A short helix on this NUDIX family hydrolase from Lactobacillaceae presents a valine and a leucine among three glutamates and an asparagine. A binder has to cover that small hydrophobic patch while accommodating the charged and polar groups around it, which are costly to strip of water.

Target sequence: MIDLSADTNKFKETVLNEEEKYNGHIIRAAEQTVALPDGRQAKRDIVYHADAIAILALTADNKMILEKQWRAPVQKLTLEVPAGKIDTRDKTTLDAVNRELNEETRLQAHHVEKITGFYSSIGFSNEYMTLYLATDLSSVTHELPQDDDEKIDLVYVSYEEATVLFENGQLEDAKTNMAYLYWRTLQ

The starting design is a helical minibinder of 67 residues: GESTSDAVKRLLRQFAALKREFGGLVDEAIAREFRRVLADYILKGPPALANVENFLRRLRRRLRRAR

In silico complex, binder last:
Amino acid sequence: MIDLSADTNKFKETVLNEEEKYNGHIIRAAEQTVALPDGRQAKRDIVYHADAIAILALTADNKMILEKQWRAPVQKLTLEVPAGKIDTRDKTTLDAVNRELNEETRLQAHHVEKITGFYSSIGFSNEYMTLYLATDLSSVTHELPQDDDEKIDLVYVSYEEATVLFENGQLEDAKTNMAYLYWRTLQ
Amino acid sequence: GESTSDAVKRLLRQFAALKREFGGLVDEAIAREFRRVLADYILKGPPALANVENFLRRLRRRLRRAR
């Protein structure tokens, strides 16, 4: 029997001090000093990041929407599903997904459901992502502003094409691989 | 015109047929190279189609000589 909450005292590290090392556009980074359960001290690198969503958007002709964009941390182009930070203006899940879809693809979804949630880099970051399935897509009537400092090209792939890309290692992004593997379960 | 998606399906069928005909002669290294060439076509579109067709044609010839 697995009871995680019952074992808290055996595993908890008590934060003794936190020193901010960076406060930037997207992340805040800190070094914590923690007390281990046995009383020894250790350092933990922490990156604080807003929660986000990712979207497996499927067109009527059963294609997945991917974005080709430059990713500074890896210094290359990637293929990724649409994604964005959660915004406090969003009142419902449908609203949040449709805001991101509008901004990035100029589409809206009439059906949205949660696939799963996960920490994207749990060893040092608290970013929590939720992956949604978005279907019954149509063009928006009112385009929302786009982020001007990002160049994104859309790529529409069939399931067979996505499989080739996945098997060739072209889907190098965790949320995108997760979306593809979920899509595989629906075949 | 054949769409990219239709071409990909055709090319996958052609490779599957080679695997059926030649069995273990179509090894993992060959499958990996086919996937690489096919992925390139998926990303670049029509200009790269001939590369996949040439790969399959050359592969078939090589496999026939090796059997």

All structures and binding effects described here come from prediction rather than measurement. Each variant makes two replacements in the template, meaning the best binder so far.

## Variant 1

Leu12 to Phe enlarges a side chain resting on target Val164, and Arg36 to His alters a residue with a backbone hydrogen bond to target Asn168. The variant ranks worse. Phe12 also reaches target Glu160 and His36 keeps the bond, so the contacts do not explain the drop.

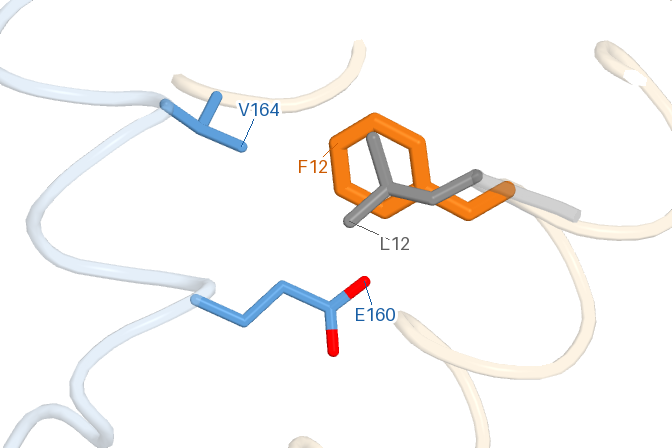
Leu12 to Phe, with the old side chain gray, the new one orange, and target Glu160 and Val164 blue. These views use one predicted model apiece and draw its polar contacts as dashes; the text follows the consensus of the predictions, so the two can differ.

## Variant 2

Arg35 to Lys and Ala39 to Gly change residues lying against target Glu167 and Asn168, respectively. This pair comes out behind in the prediction, with no reliable placement on the target. Glycine may loosen the second helix, though its effect cannot be separated from the lysine's.

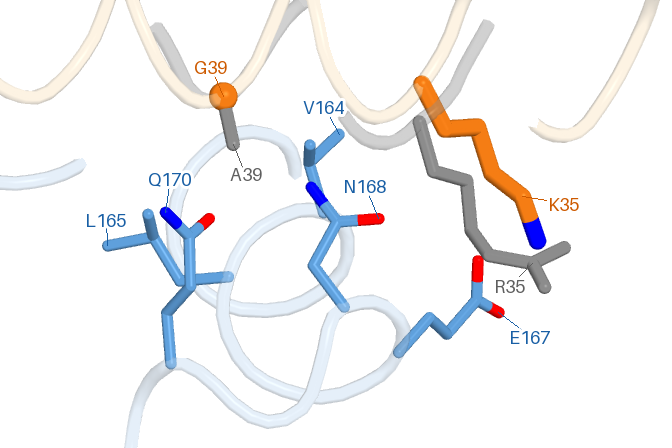
Arg35 to Lys and Ala39 to Gly, with target Val164, Glu167 and Asn168.

## Variant 3

Ser5 to His and Val8 to His both concern target Glu161, which the serine hydrogen-bonds and the valine touches. The result ranks far worse, and its binding geometry is uncertain. A polar ring may fit poorly where the compact valine sits.

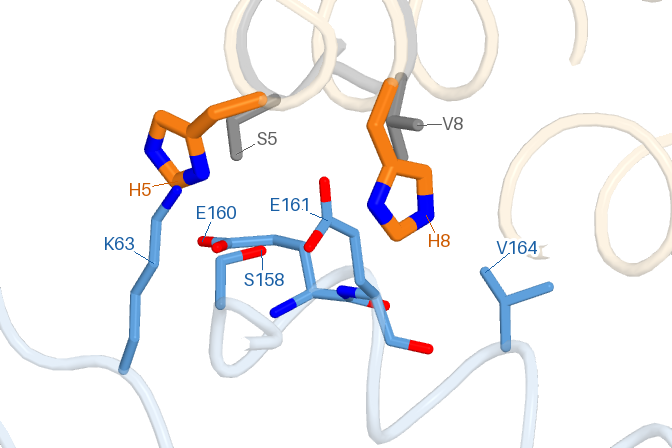
Ser5 to His and Val8 to His, overlaid on the template's pose beside target Glu160 and Glu161.

## Variant 4

Arg32 to Tyr replaces a residue that grazes target Asn168, and Ala39 to Met one that sits against it. In the prediction the variant falls far behind. No dependable pose emerges, possibly because methionine needs more room than position 39 offers.

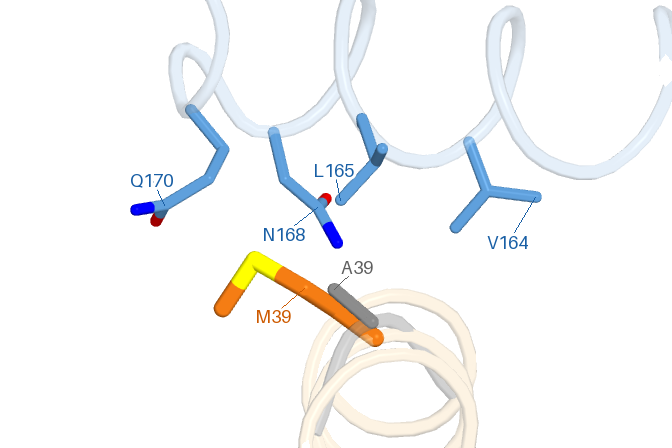
Ala39 to Met near target Leu165, Asn168 and Gln170.

## Variant 5

Lys9 to Ile changes a residue just within reach of target Glu160, while Arg36 to Lys changes the backbone partner of target Asn168. Together they rank worse. Ile9 has no consistent contact, and Lys36 only brushes Asn168. Losing the hydrogen bond, or a positive charge near the glutamate, could be responsible.

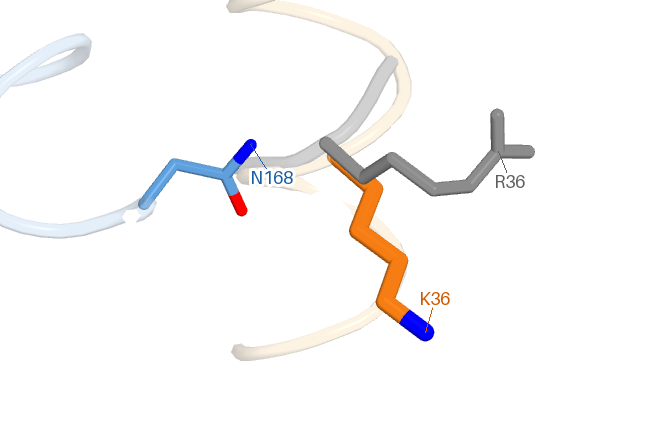
Arg36 to Lys beside target Asn168.

## Variant 6

Ser5 to His, at the hydrogen bonds to target Glu161, now comes with Leu38 to Ala, at a contact with target Val164. The variant ranks better and becomes the template.

His5 lies against target Lys63 and Glu161 and hydrogen-bonds the glutamate, while Ala38 scarcely reaches Val164. The ring's broader contact may help, or the alanine may relieve crowding. Since His5 is tolerated here, His8 looks the likelier problem in variant 3.

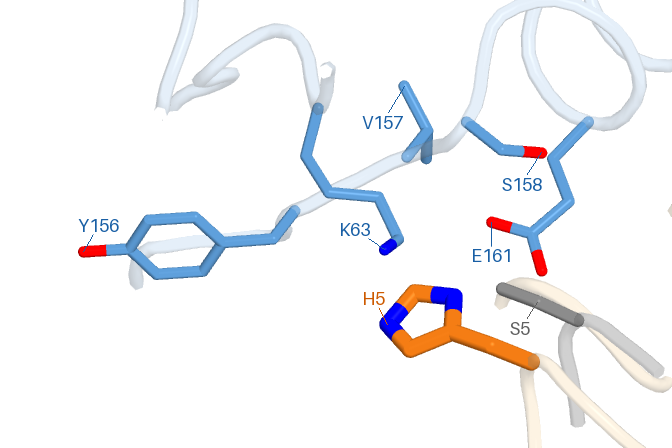
Ser5 to His among target Lys63, Ser158 and Glu161.

## Variant 7

Val8 to Gln alters a contact with target Glu161, and Leu43 to Met alters those with target Leu79 and Leu165. The combination ranks far worse and cannot be placed with confidence. Both replacements trade branched hydrophobic side chains for flexible ones, which may fit less snugly.

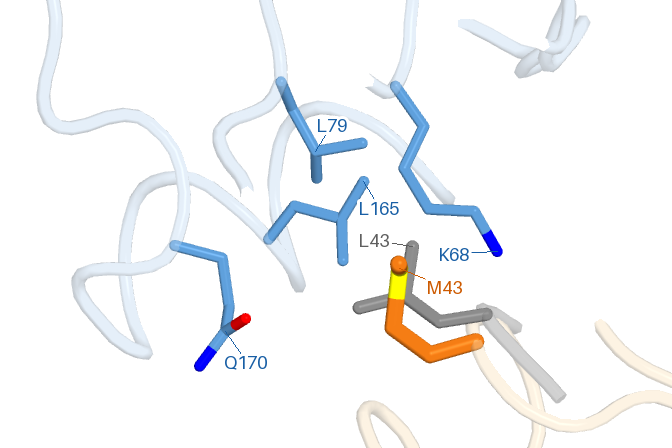
Leu43 to Met, superimposed on the template's pose near target Leu79 and Leu165.

## Variant 8

Glu33 to Arg affects a residue with no lasting target contact, and Arg35 to Tyr one that leans on target Glu167. The prediction puts this variant behind. Tyr35 covers target Val164 as well, and binder Val8 and Ala38 gain contacts, but Leu43 leaves target Leu79. The charge reversal at position 33 may outweigh the added packing.

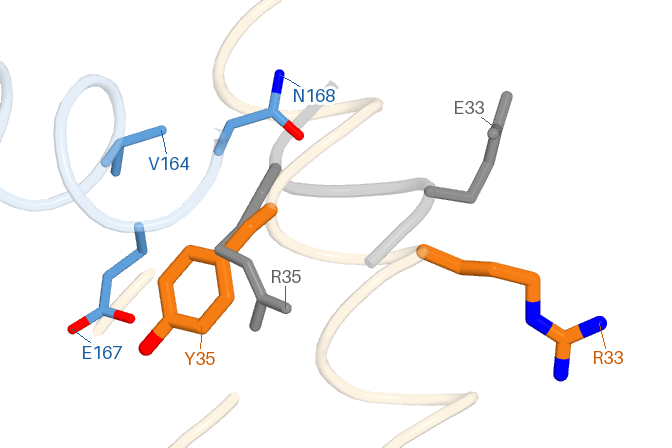
Arg35 to Tyr and Glu33 to Arg, with target Val164, Glu167 and Asn168.

## Variant 9

Thr4 to Arg changes a residue in faint contact with target Glu161, and Arg35 to Tyr again changes the partner of target Glu167. This variant comes out ahead, and both replacements enter the template.

Arg4 forms a salt bridge with Glu161 and a hydrogen bond to the backbone of target Tyr156. Tyr35 spans target Val164, Glu167 and Asn168. Binder His5 and Arg36 gain backbone hydrogen bonds and Ala38 settles onto Val164, although Leu43 loses target Leu79. The contrast with variant 8 suggests that Arg4 suits this acidic edge, but neither replacement is tested alone.

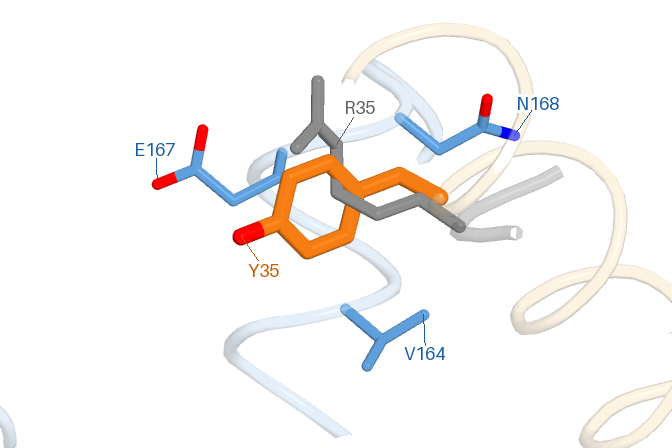
Arg35 to Tyr beside target Val164, Glu167 and Asn168.

## Variant 10

Tyr35 to Phe removes the hydroxyl from the ring over target Val164, Glu167 and Asn168, and Ala38 to Gly removes a methyl touching Val164. The pair ranks far worse, leaving the pose unresolved. A helix weakened by glycine is a plausible cause, though the hydroxyl may matter too.

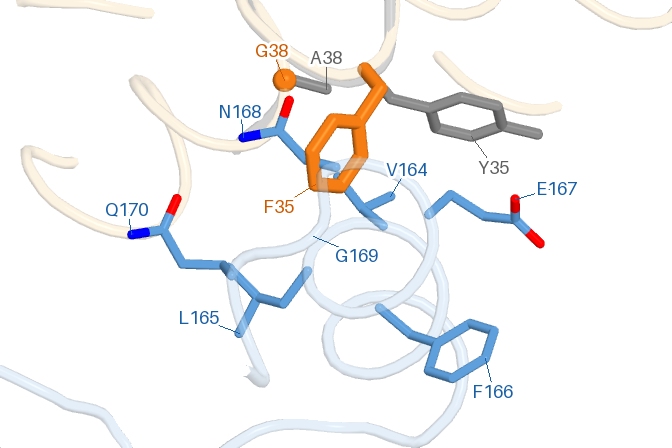
Tyr35 to Phe and Ala38 to Gly, laid onto the template's pose by target Val164, Glu167 and Asn168.

## Variant 11

Leu12 to Lys changes a residue touching target Glu160 and Val164, while Tyr35 to Asn replaces the ring across target Val164, Glu167 and Asn168. The variant comes out far behind. Lys12 keeps both contacts, but Asn35 makes only a hydrogen bond to Glu167, and binder Arg36 loses its bond to Asn168. Val164 probably lacks adequate hydrophobic cover.

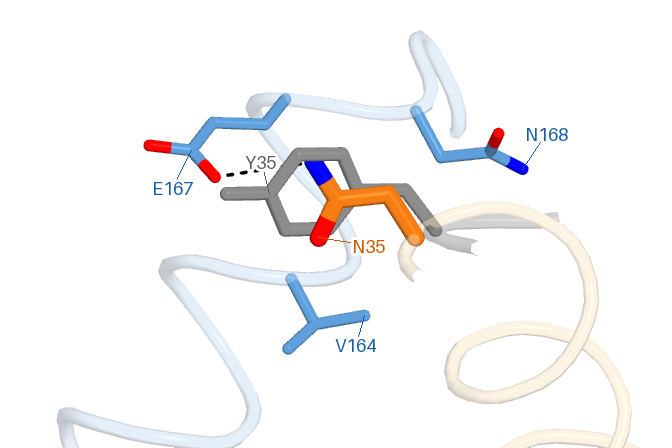
Tyr35 to Asn with target Val164, Glu167 and Asn168.

## Variant 12

Tyr35 to Arg exchanges that same ring for the starting residue, and Leu43 to Gln alters a side chain now against target Leu165 and Gln170. This ranks far worse. Arg35 reaches only target Glu167, Gln43 merely skims the surface, and binder Ala38 loses target Val164. Reduced nonpolar packing is the likely cost.

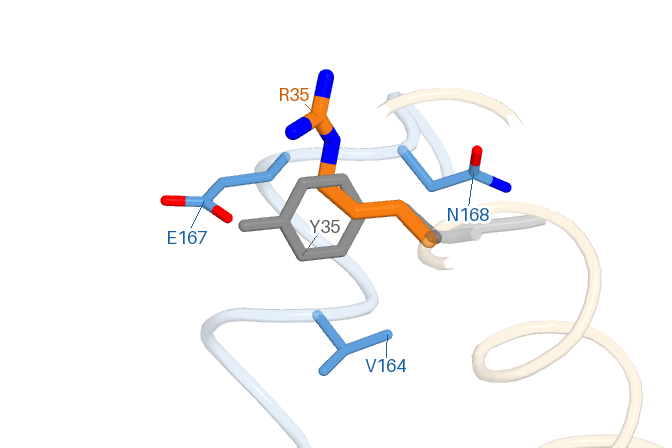
Tyr35 to Arg near target Val164, Glu167 and Asn168.

## Variant 13

His5 to Asp replaces a residue that touches target Lys63 and has a backbone hydrogen bond to target Glu161. With it, Tyr35 to Arg again removes the ring from the target helix. The variant ranks worse. Asp5 hydrogen-bonds target Ser158 but sits near target Glu160 and Glu161, which probably repel it. Arg35 keeps only target Glu167, so lost packing may contribute.

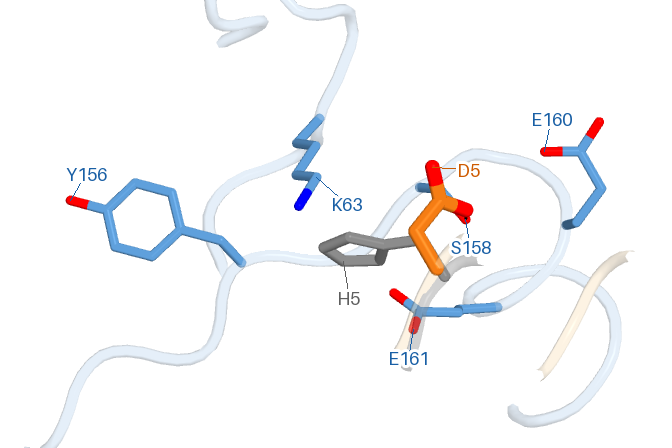
His5 to Asp among target Ser158, Glu160 and Glu161.

## Variant 14

Tyr35 to Leu and Ala39 to Gln change two residues meeting target Asn168, the tyrosine also covering Val164 and Glu167. The prediction leaves this pair far behind, without a trustworthy pose. As in variant 4, crowding at position 39 is plausible, though here the ring is lost as well.

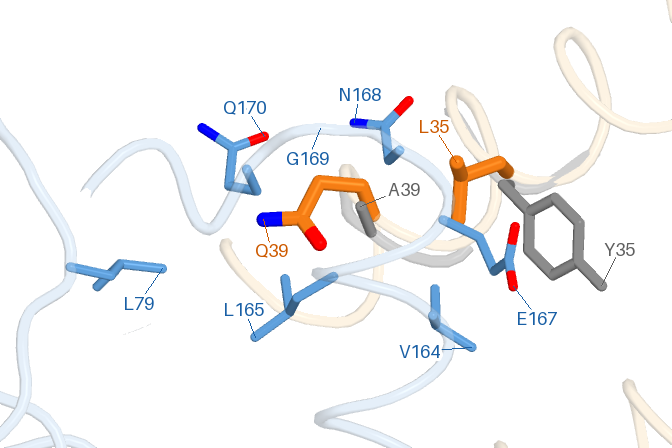
Ala39 to Gln and Tyr35 to Leu, overlaid on the template's pose near target Val164, Glu167 and Asn168.

## Variant 15

Ile42 to Leu reshapes a side chain on target Glu161, Val164 and Leu165, and Leu43 to Glu puts a charge on one touching target Leu165 and Gln170. The result ranks worse. Leu42 retains its partners, but Glu43 has no stable contact, and binder His5 and Leu12 each lose one. A carboxylate probably suits this leucine-lined spot poorly.

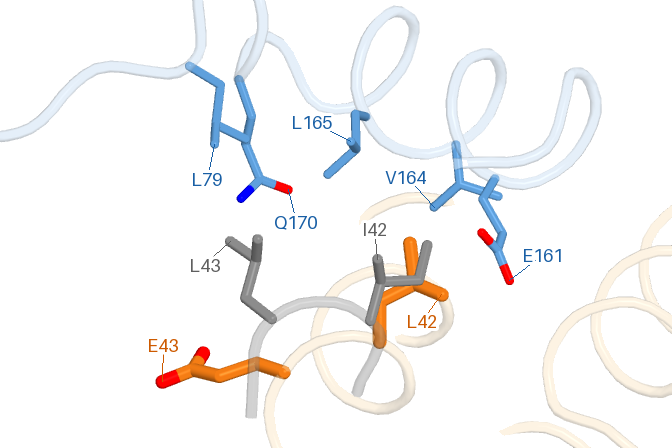
Ile42 to Leu and Leu43 to Glu, with target Leu79, Val164 and Leu165.

## Variant 16

Asp40 to Glu, in the second helix, and Ala48 to Lys, in the third, change residues with no persistent target contact. The variant ranks better, and both are kept. Neither new side chain engages the target steadily. Binder Leu43 regains target Leu79, while His5 loses target Lys63 and Ile42 loses target Leu165. These shifts do not clearly explain the gain.

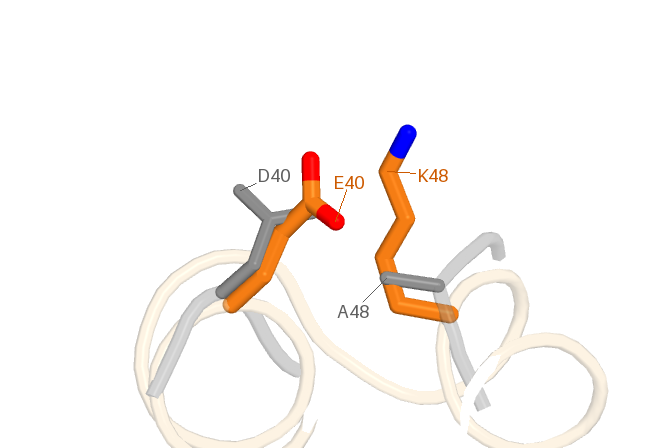
Asp40 to Glu and Ala48 to Lys, with no target residue near enough to draw.

## The final design and what the target favors

Variant 16 is the best overall and ranks far better than the start, with a confidently predicted interface. It carries Thr4 to Arg, Ser5 to His, Arg35 to Tyr, Leu38 to Ala, Asp40 to Glu and Ala48 to Lys.

Final sequence: GESRHDAVKRLLRQFAALKREFGGLVDEAIAREFYRVAAEYILKGPPKLANVENFLRRLRRRLRRAR

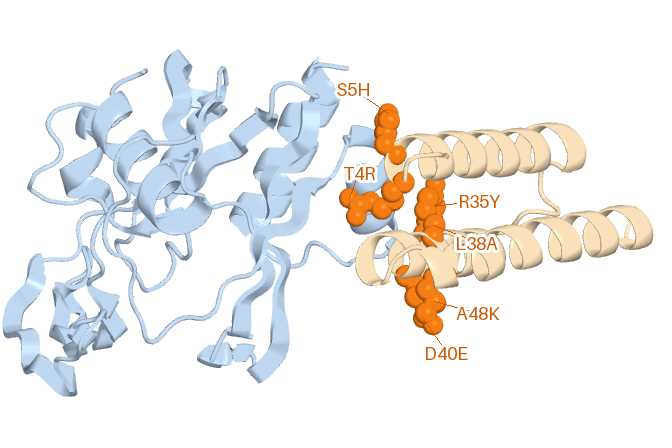
The final complex, with the target pale blue, the binder pale orange and side chains that differ from the start as orange spheres.

Because replacements come in pairs, preferences at single positions are inferences. On the binder's first helix, the predictions favor a positive charge at position 4 and histidine at 5 beside target Glu161, followed by hydrophobic Val8 and Leu12 along target Glu160, Glu161 and Val164. On the second, they favor tyrosine at 35 across target Val164, Glu167 and Asn168, a backbone hydrogen bond from Arg36, and small alanines at 38 and 39. Branched Ile42 and Leu43 complete the cover of target Val164, Leu165 and Leu79.

The predictions disfavor designs with an acid at binder position 5, polar side chains at 8, 12 or 43, glycine at 38 or 39, or added bulk at 39.